# A helical minibinder against a phage tail protein

The target was a phage tail protein from Gammaproteobacteria, possibly a single domain of it. Its site combined a largely nonpolar helical surface with a neighboring strand.

Target sequence: MTDNTKISLSTPIKQGDKHIKEIELRKPMAGELRGIKLLDIMQMDVSAYLPLLPRISTPALTEQQIVTLDPADLIQLMSGVQSFFVASDSPST

Starting binder, 86 residues: SSLEEEKKELEKKILESAERFVKLIWFLFLKDPNRKSKKVKERYIKPLEQAKAFLKFLAKMLGNDELAERIEKIFEKEIEKIKKVN

Folding the sequences together gives this model.
Amino acid sequence: MTDNTKISLSTPIKQGDKHIKEIELRKPMAGELRGIKLLDIMQMDVSAYLPLLPRISTPALTEQQIVTLDPADLIQLMSGVQSFFVASDSPST
Amino acid sequence: SSLEEEKKELEKKILESAERFVKLIWFLFLKDPNRKSKKVKERYIKPLEQAKAFLKFLAKMLGNDELAERIEKIFEKEIEKIKKVN
């Protein structure tokens, strides 16, 4: 059983009167990766993360929120996404 | 050819991604005014550990264990560098 990845933002995102301080990411399903190149994910190309993060984040991020993130927070989110591609399958070797 | 050329190009991009990422993390880390705290260091080390695992996985999928070892060394060097900042 794999838990979602929680990412604490050092610079909260203002959304109306609320501040988003934590983003939970879930593992994307194959259909959610449609149109997204693994090479771009590998290279930290923000353009690949713009369509992906809204699909898998809770609360759902908008692309505008993503492009205005503090760079250190964006890296945390991108790192979280990358972890889903290498998350351990099972305790087997 | 085209398959072998694509593999070599992907291996090159994996290595370039590792080198670019450690430089980016170092740049952001040095700009962080709280970089001396253990908690802040962990914030920058965690993405390095994840990128290391990701890029090593890709190298191993290509059957290139030498590249995976190079990735390991690149990231571990950067992680140790962050840990030693006072």

All structures and outcomes here came from computation, and none from experiment. Each trial made substitutions in the binder and was compared with the reference, the best design up to that point. Target residues are marked as such, and all others belong to the binder.

## The central face of the two contacting helices

Trial 1 made F21K/R43Q/L58M. F21, in helix 1, had packed against target M44 and I75. In helix 2, L58 had touched target M42, while R43 had formed a salt bridge with target D73 and hydrogen bonds with target S8 and Q76. Predicted affinity decreased sharply, and no reliable pose emerged. Placing lysine's charge against nonpolar side chains may have been costly, though the other substitutions could have contributed.

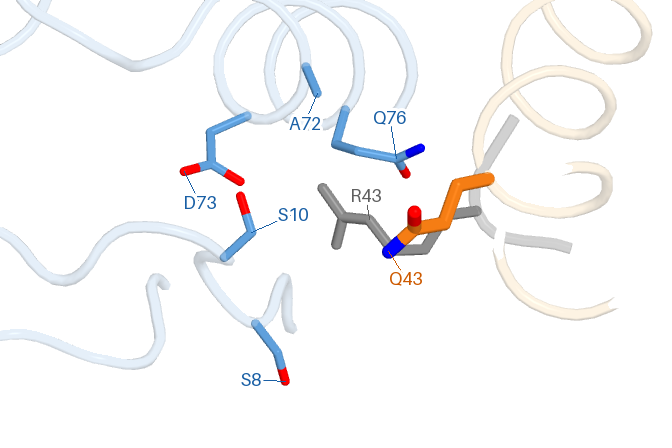
R43Q near target S8, D73 and Q76, with the old side chain in gray, the new in orange and target residues in blue. Here and below, any dashes link polar atoms that lie close in one sampled model; the text follows the consensus of the predictions, so the two can differ.

In trial 2, S17G/F21V/L28K altered helix 1. S17 had grazed target M42 and Q43, F21 had covered target M44 and I75, and L28 had rested on target P71 and I75. The variant ranked far worse and could not be placed with confidence. Glycine tends to weaken helices, and valine and lysine probably offered poorer nonpolar cover.

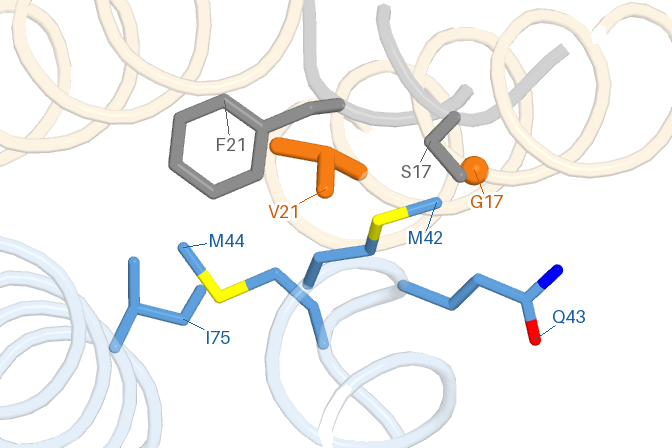
F21V and S17G near target M42, Q43, M44 and I75.

Trial 3 tested F54L alone. This helix 2 ring had sat among target L38, I41, M42, Q82, F85 and V86. The calculation strongly disfavored the change and gave no dependable pose. Leucine is also hydrophobic, so its shorter, branched shape was the likely problem.

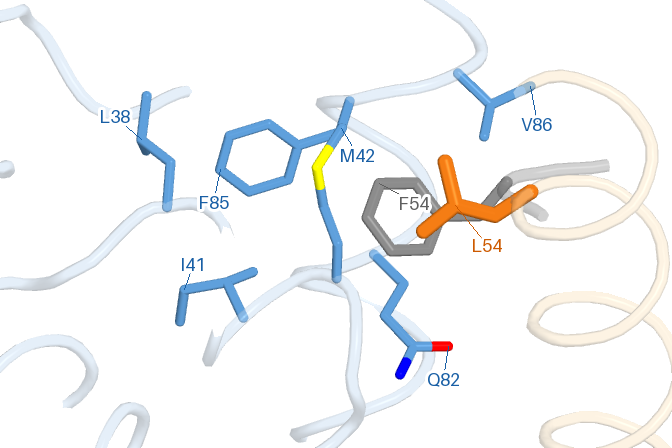
F54L among target L38, I41, M42, Q82, F85 and V86.

## Helix 2 beside the target strand

Trial 4 introduced R43W/Y44F/K46R. R43 had bonded to target S8, D73 and Q76, Y44 had packed on target A72, and K46 had brushed target Q76 and S79. Predicted affinity increased greatly, and this became the reference.

W43 gave up the salt bridge but kept hydrogen bonds to target S8 and Q76, and it packed against target S10, A72 and Q76. F44 stayed on target A72, and R46 reached the backbone of target K6. Elsewhere, L28 traded target I75 for A72, while K13 and I25 loosened their contacts. A broad indole surface and an extra bond to the strand plausibly outweighed the losses, though no substitution was isolated.

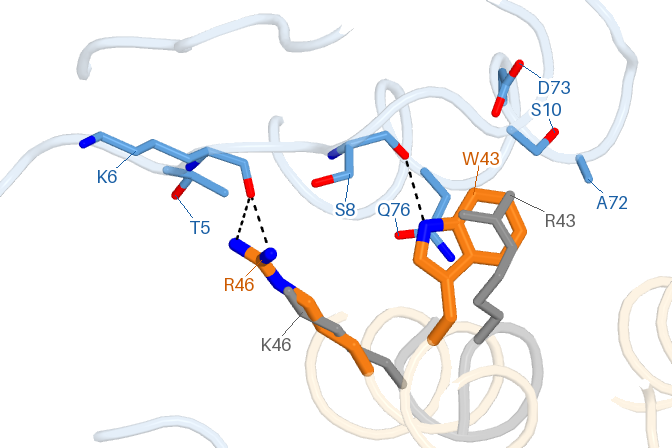
R43W and K46R near target K6, S8, S10, A72 and Q76.

## Helix 1 and the neighboring positions

Trial 5 made W26F at a helix 1 position without lasting target contact. It ranked worse. Phenylalanine made no lasting contact either, so the interface did not explain the result.

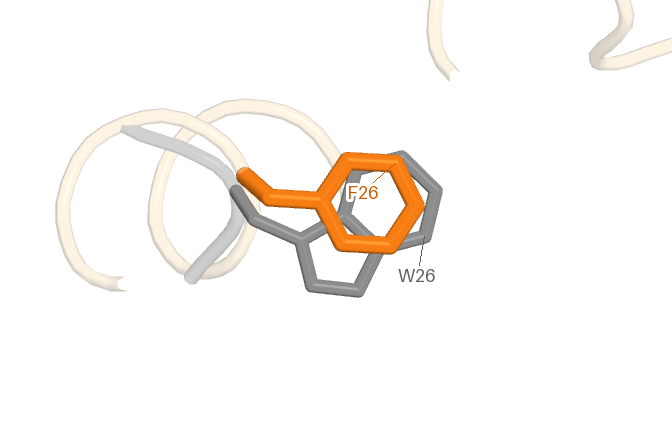
W26F, with no target residue close enough to be drawn.

Trial 6 combined S17K/K52P/F57M. S17 had lain at the edge of target M42 and Q43, K52 had made no regular contact, and F57 had packed on target V86. By the model, this variant was far less likely to bind, and its pose was uncertain. Proline lacks the backbone NH that a helix needs, making K52P one suspect.

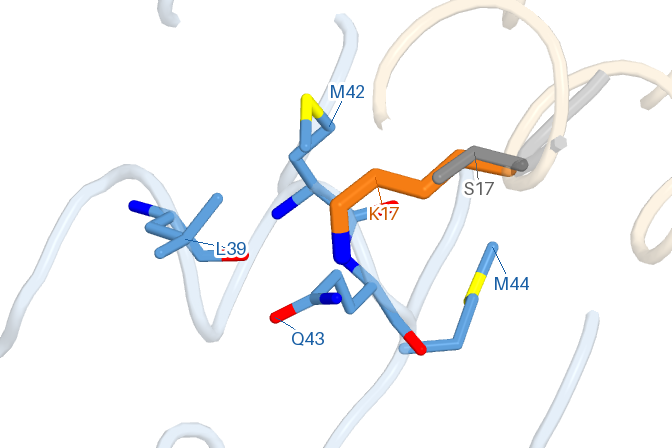
S17K laid onto the earlier design's pose, near target L39, M42, Q43 and M44.

For trial 7, the substitutions were L28M/K52L/L58P. L28 had met target P71 and A72, K52 had stayed clear of the target, and L58 had touched target M42. The set was predicted to destabilize the complex severely, leaving no trustworthy pose. Again, a proline may have distorted helix 2.

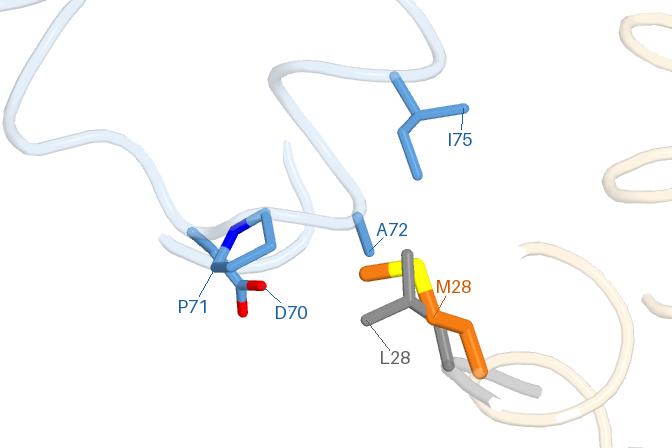
L28M near target P71, A72 and I75.

Trial 8 tried S17H/F21Y/L28A. S17 had skimmed target M42 and Q43, F21 had packed on target M44 and I75, and L28 on target P71 and A72. The ranking fell steeply, with no convincing pose. Added bulk at 17, a hydroxyl at 21 or lost packing at 28 could each have hurt.

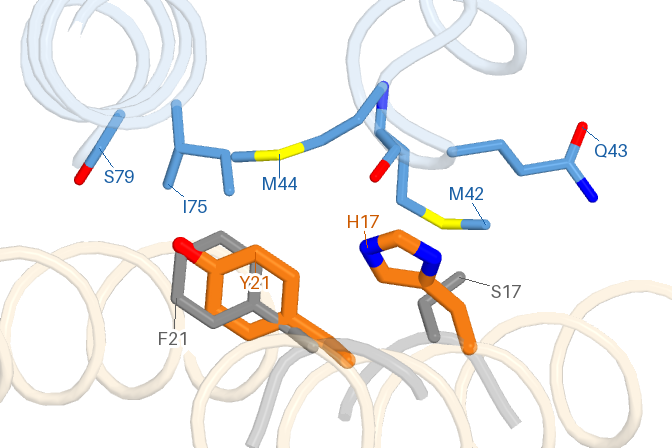
F21Y and S17H near target M42, Q43, M44 and I75.

Trial 9 made the conservative pair L10I/K13R. Both original residues had lightly touched target L39, and K13 also target M42 and Q43. Predicted affinity decreased. I10 packed more firmly on target L39 and R13 stayed marginal, so the contacts offered no explanation, although isoleucine suits helices less well than leucine.

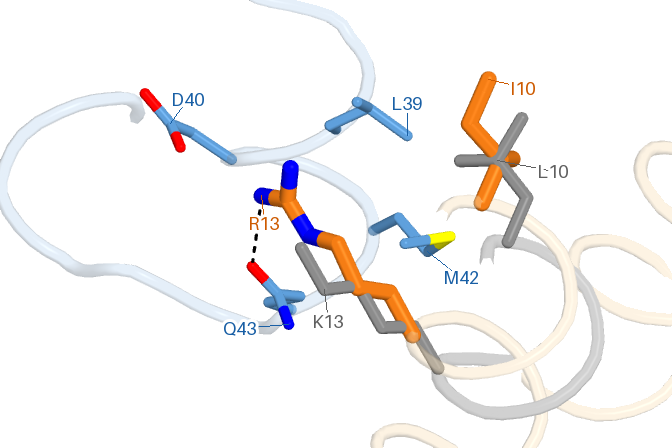
K13R and L10I near target L39, M42 and Q43.

In trial 10, the changes were S17A/I25Y/W43H. S17 had bordered target M42 and Q43, I25 had grazed target I75, and W43 had spanned target S8, S10, A72 and Q76. The calculation heavily disfavored the variant and could not settle its position. Histidine may have covered too little surface, or tyrosine may have crowded position 25.

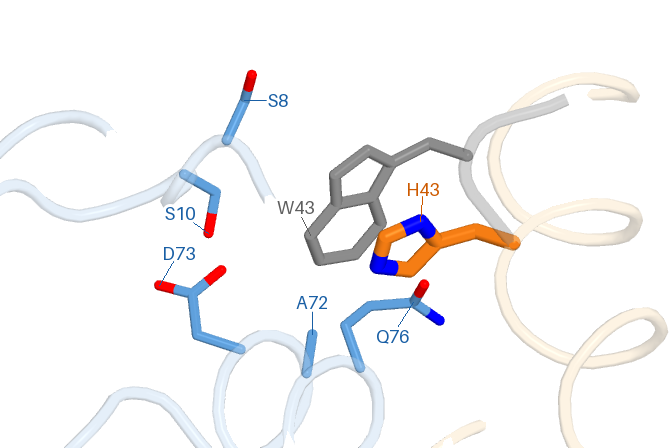
W43H near target S8, S10, A72, D73 and Q76.

Trial 11 applied S17I/L24R/F44K. S17 had just reached target M42 and Q43, L24 had packed on target I75, and F44 on target A72. It ranked much worse and lacked a credible pose. Charges at formerly nonpolar contacts were a likely cause, since shielding them from water costs energy.

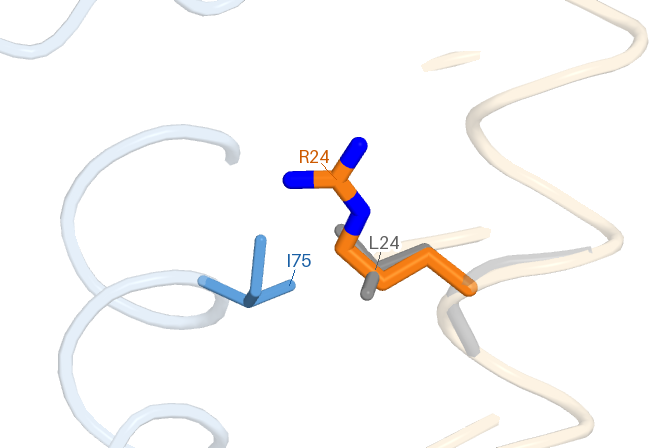
L24R laid onto the earlier design's pose, near target I75.

## Helix 2 and the target's C-terminal region

Trial 12 reversed a charge with E49K, where glutamate had made no stable target contact. The change was predicted to stabilize the complex and was carried forward. K49 only brushed target T93. That explained little, though lysine might have been attracted to the nearby terminal carboxylate.

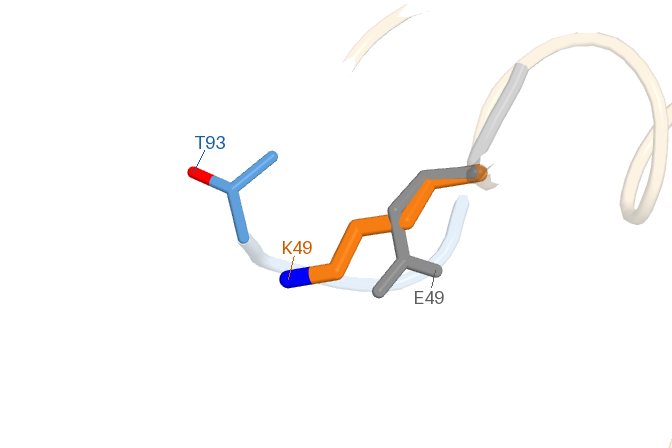
E49K near target T93.

Trial 13 examined F57L, replacing a ring that had packed on target F85 and V86. Predicted affinity dropped markedly. L57 kept target V86 but lost F85, suggesting that the ring's reach or its aromatic contact mattered.

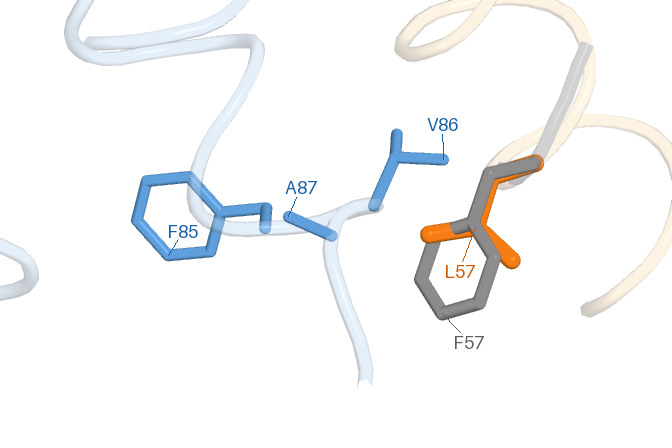
F57L near target F85, V86 and A87.

Trial 14 paired I25V/F54M. I25 had been in slight contact with target I75, and F54 had packed on target L38, I41, M42, Q82 and F85. The calculation favored the pair, which became the reference.

The pose shifted. V25 remained marginal, while M54 met target M42, M44, Q82 and V86. S17 gained a hydrogen bond to the backbone of target Q43, P47 packed on target I75 and Q50 on target Q82, but W43 and R46 lost their bonds to the strand. Long, flexible methionine may have adapted where leucine could not, although the background differed and I25V might have contributed.

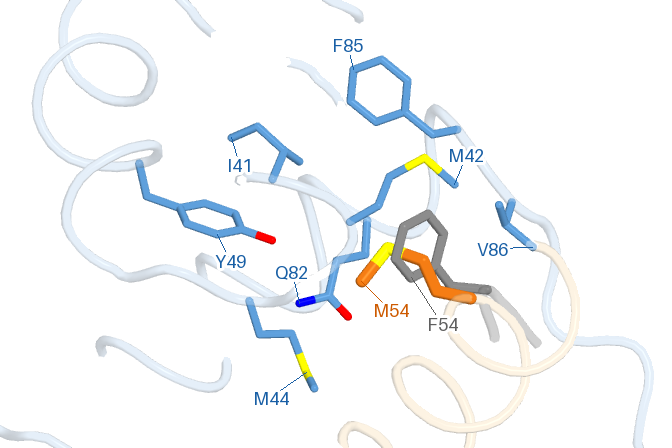
F54M near target M42, M44, Q82, F85 and V86.

Trial 15 made A51N/M54F/F75H. A51 had touched target M44, M54 had touched target M42, M44, Q82 and V86, and the binder's F75, in helix 3, had made no sustained contact. The model judged this design more likely to bind, and it became the reference.

In another shifted pose, N51 hydrogen-bonded to target Q82, and the restored F54 packed on target L38, M42, Q82 and F85. H75 stayed off the interface. I14 and S17 settled against target M42, with S17 moving its backbone bond there from target Q43, while Q50 let go of target Q82 and V86. A polar partner for target Q82 beside a well-filled pocket may have been the advantage.

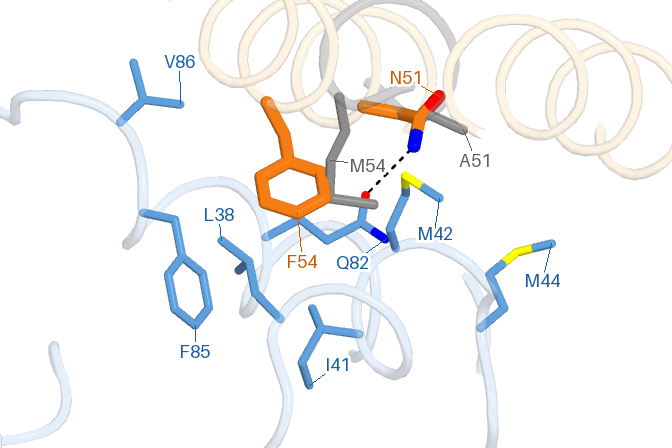
M54F and A51N near target L38, M42, M44, Q82 and F85.

## Around target M42 and Q82

Trial 16 tested L24Y/L58A. L24 had packed on target M44 and I75, and L58 on target L38 and M42. Predicted affinity was essentially unchanged, so the reference stayed. Y24 kept only target I75, A58 lost contact, and packing of S17 on target M42 and F57 on target F85 lapsed. Either these contacts were dispensable here or the substitutions offset each other.

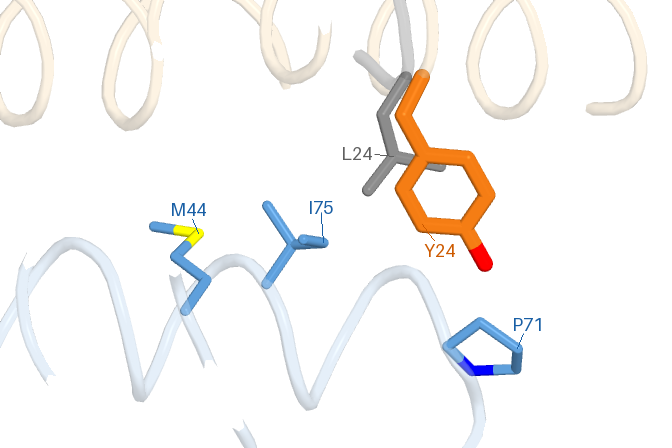
L24Y near target M44, P71 and I75.

Trial 17 brought in R46K/Q50E/N51Y. R46 had bonded to the backbone of target K6, Q50 had engaged target S79, G80 and S83, and N51 had bonded to target Q82. The variant was disfavored by the calculation. E50 preserved glutamine's contacts, but K46 lost the strand bond. Y51 packed on target M44 and Q82 and bonded to the backbone of target M42, from which I14 and S17 withdrew. The larger ring may have displaced helix 1.

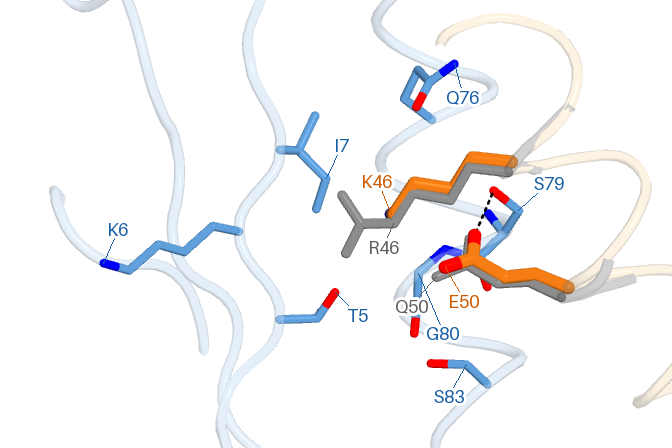
Q50E and R46K near target K6, S79, G80 and S83.

In trial 18, K13V/P47L/F54R were combined. K13 had skirted target L39, M42 and Q43, P47 had packed on target I75 and Q76, and F54 had lain against target L38, M42, Q82 and F85. The design was far less likely to bind, by the model, and had no well-defined pose. Arginine probably suited the nonpolar pocket badly, and replacing proline may have reshaped helix 2.

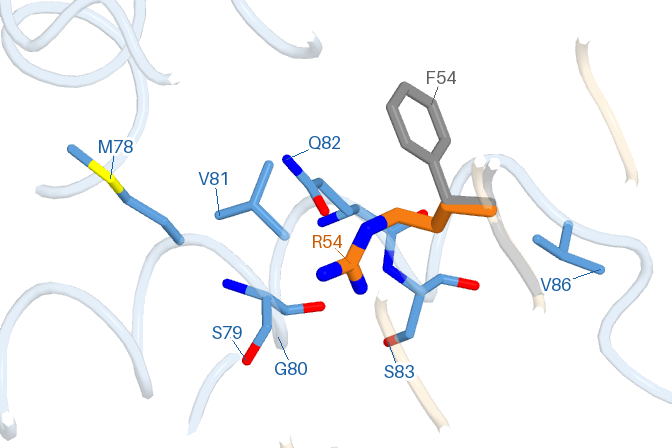
F54R laid onto the earlier design's pose, near target S79, Q82, S83 and V86.

Trial 19 made F44V/R46F/F54T. F44 had rested on target A72, R46 had bonded to target K6, and F54 had occupied its pocket beside target M42. It ranked worse. The pose moved, with V44 only grazing target Q76 and F46 lying on target S79 and G80. T54 touched target M42 and bonded to target Q82 but missed target L38 and F85. New contacts from L10 and Q50 apparently failed to make up for these losses and for I14 and S17 leaving target M42.

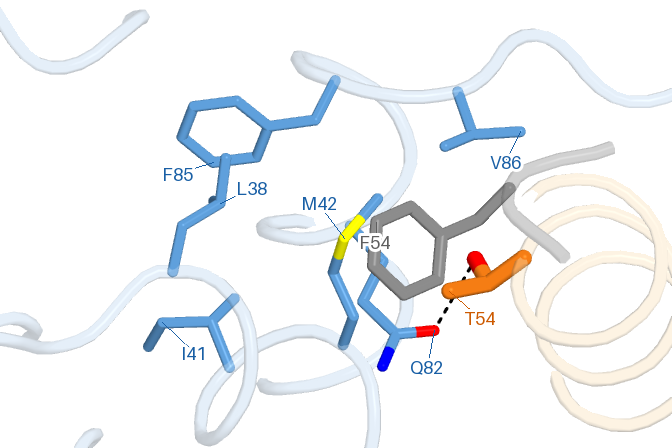
F54T among target L38, M42, Q82 and F85.

## The whole interface

The best design came from trial 15. It carried I25V/R43W/Y44F/K46R/E49K/A51N/F75H, ranked far better than the start and had a confidently predicted interface.

Final sequence: SSLEEEKKELEKKILESAERFVKLVWFLFLKDPNRKSKKVKEWFIRPLKQNKAFLKFLAKMLGNDELAERIEKIHEKEIEKIKKVN

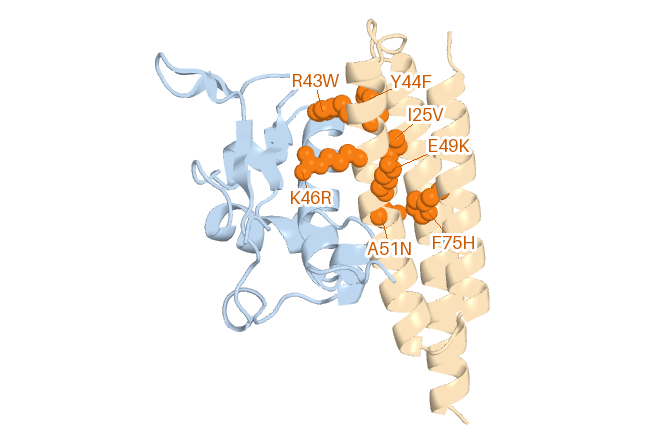
The final complex, with the target in pale blue, the binder in pale orange and side chains that differ from the start as orange spheres.

The predictions favored nonpolar cover over target L38, M42, M44, I75 and F85. The clearest evidence concerned binder positions 54 and 57, where leucine alone was much worse than phenylalanine, although methionine was accommodated at 54. F21, L24, L28, F44 and P47 covered the adjoining surface, but were tested only in combinations.

Around that core, the favored design placed tryptophan at 43 across target S10, A72 and Q76, and arginine at 46 to reach the strand backbone. It used a small serine at 17 against target M42, and amides at 50 and 51 to bond with target S79 and Q82. Lysine was preferred over glutamate at 49, and tryptophan over phenylalanine at 26, for reasons the contacts left unclear. The calculations argued against sets that put charges on the nonpolar face, added prolines to helix 2 or replaced the rings at 54 and 57 with short, branched side chains.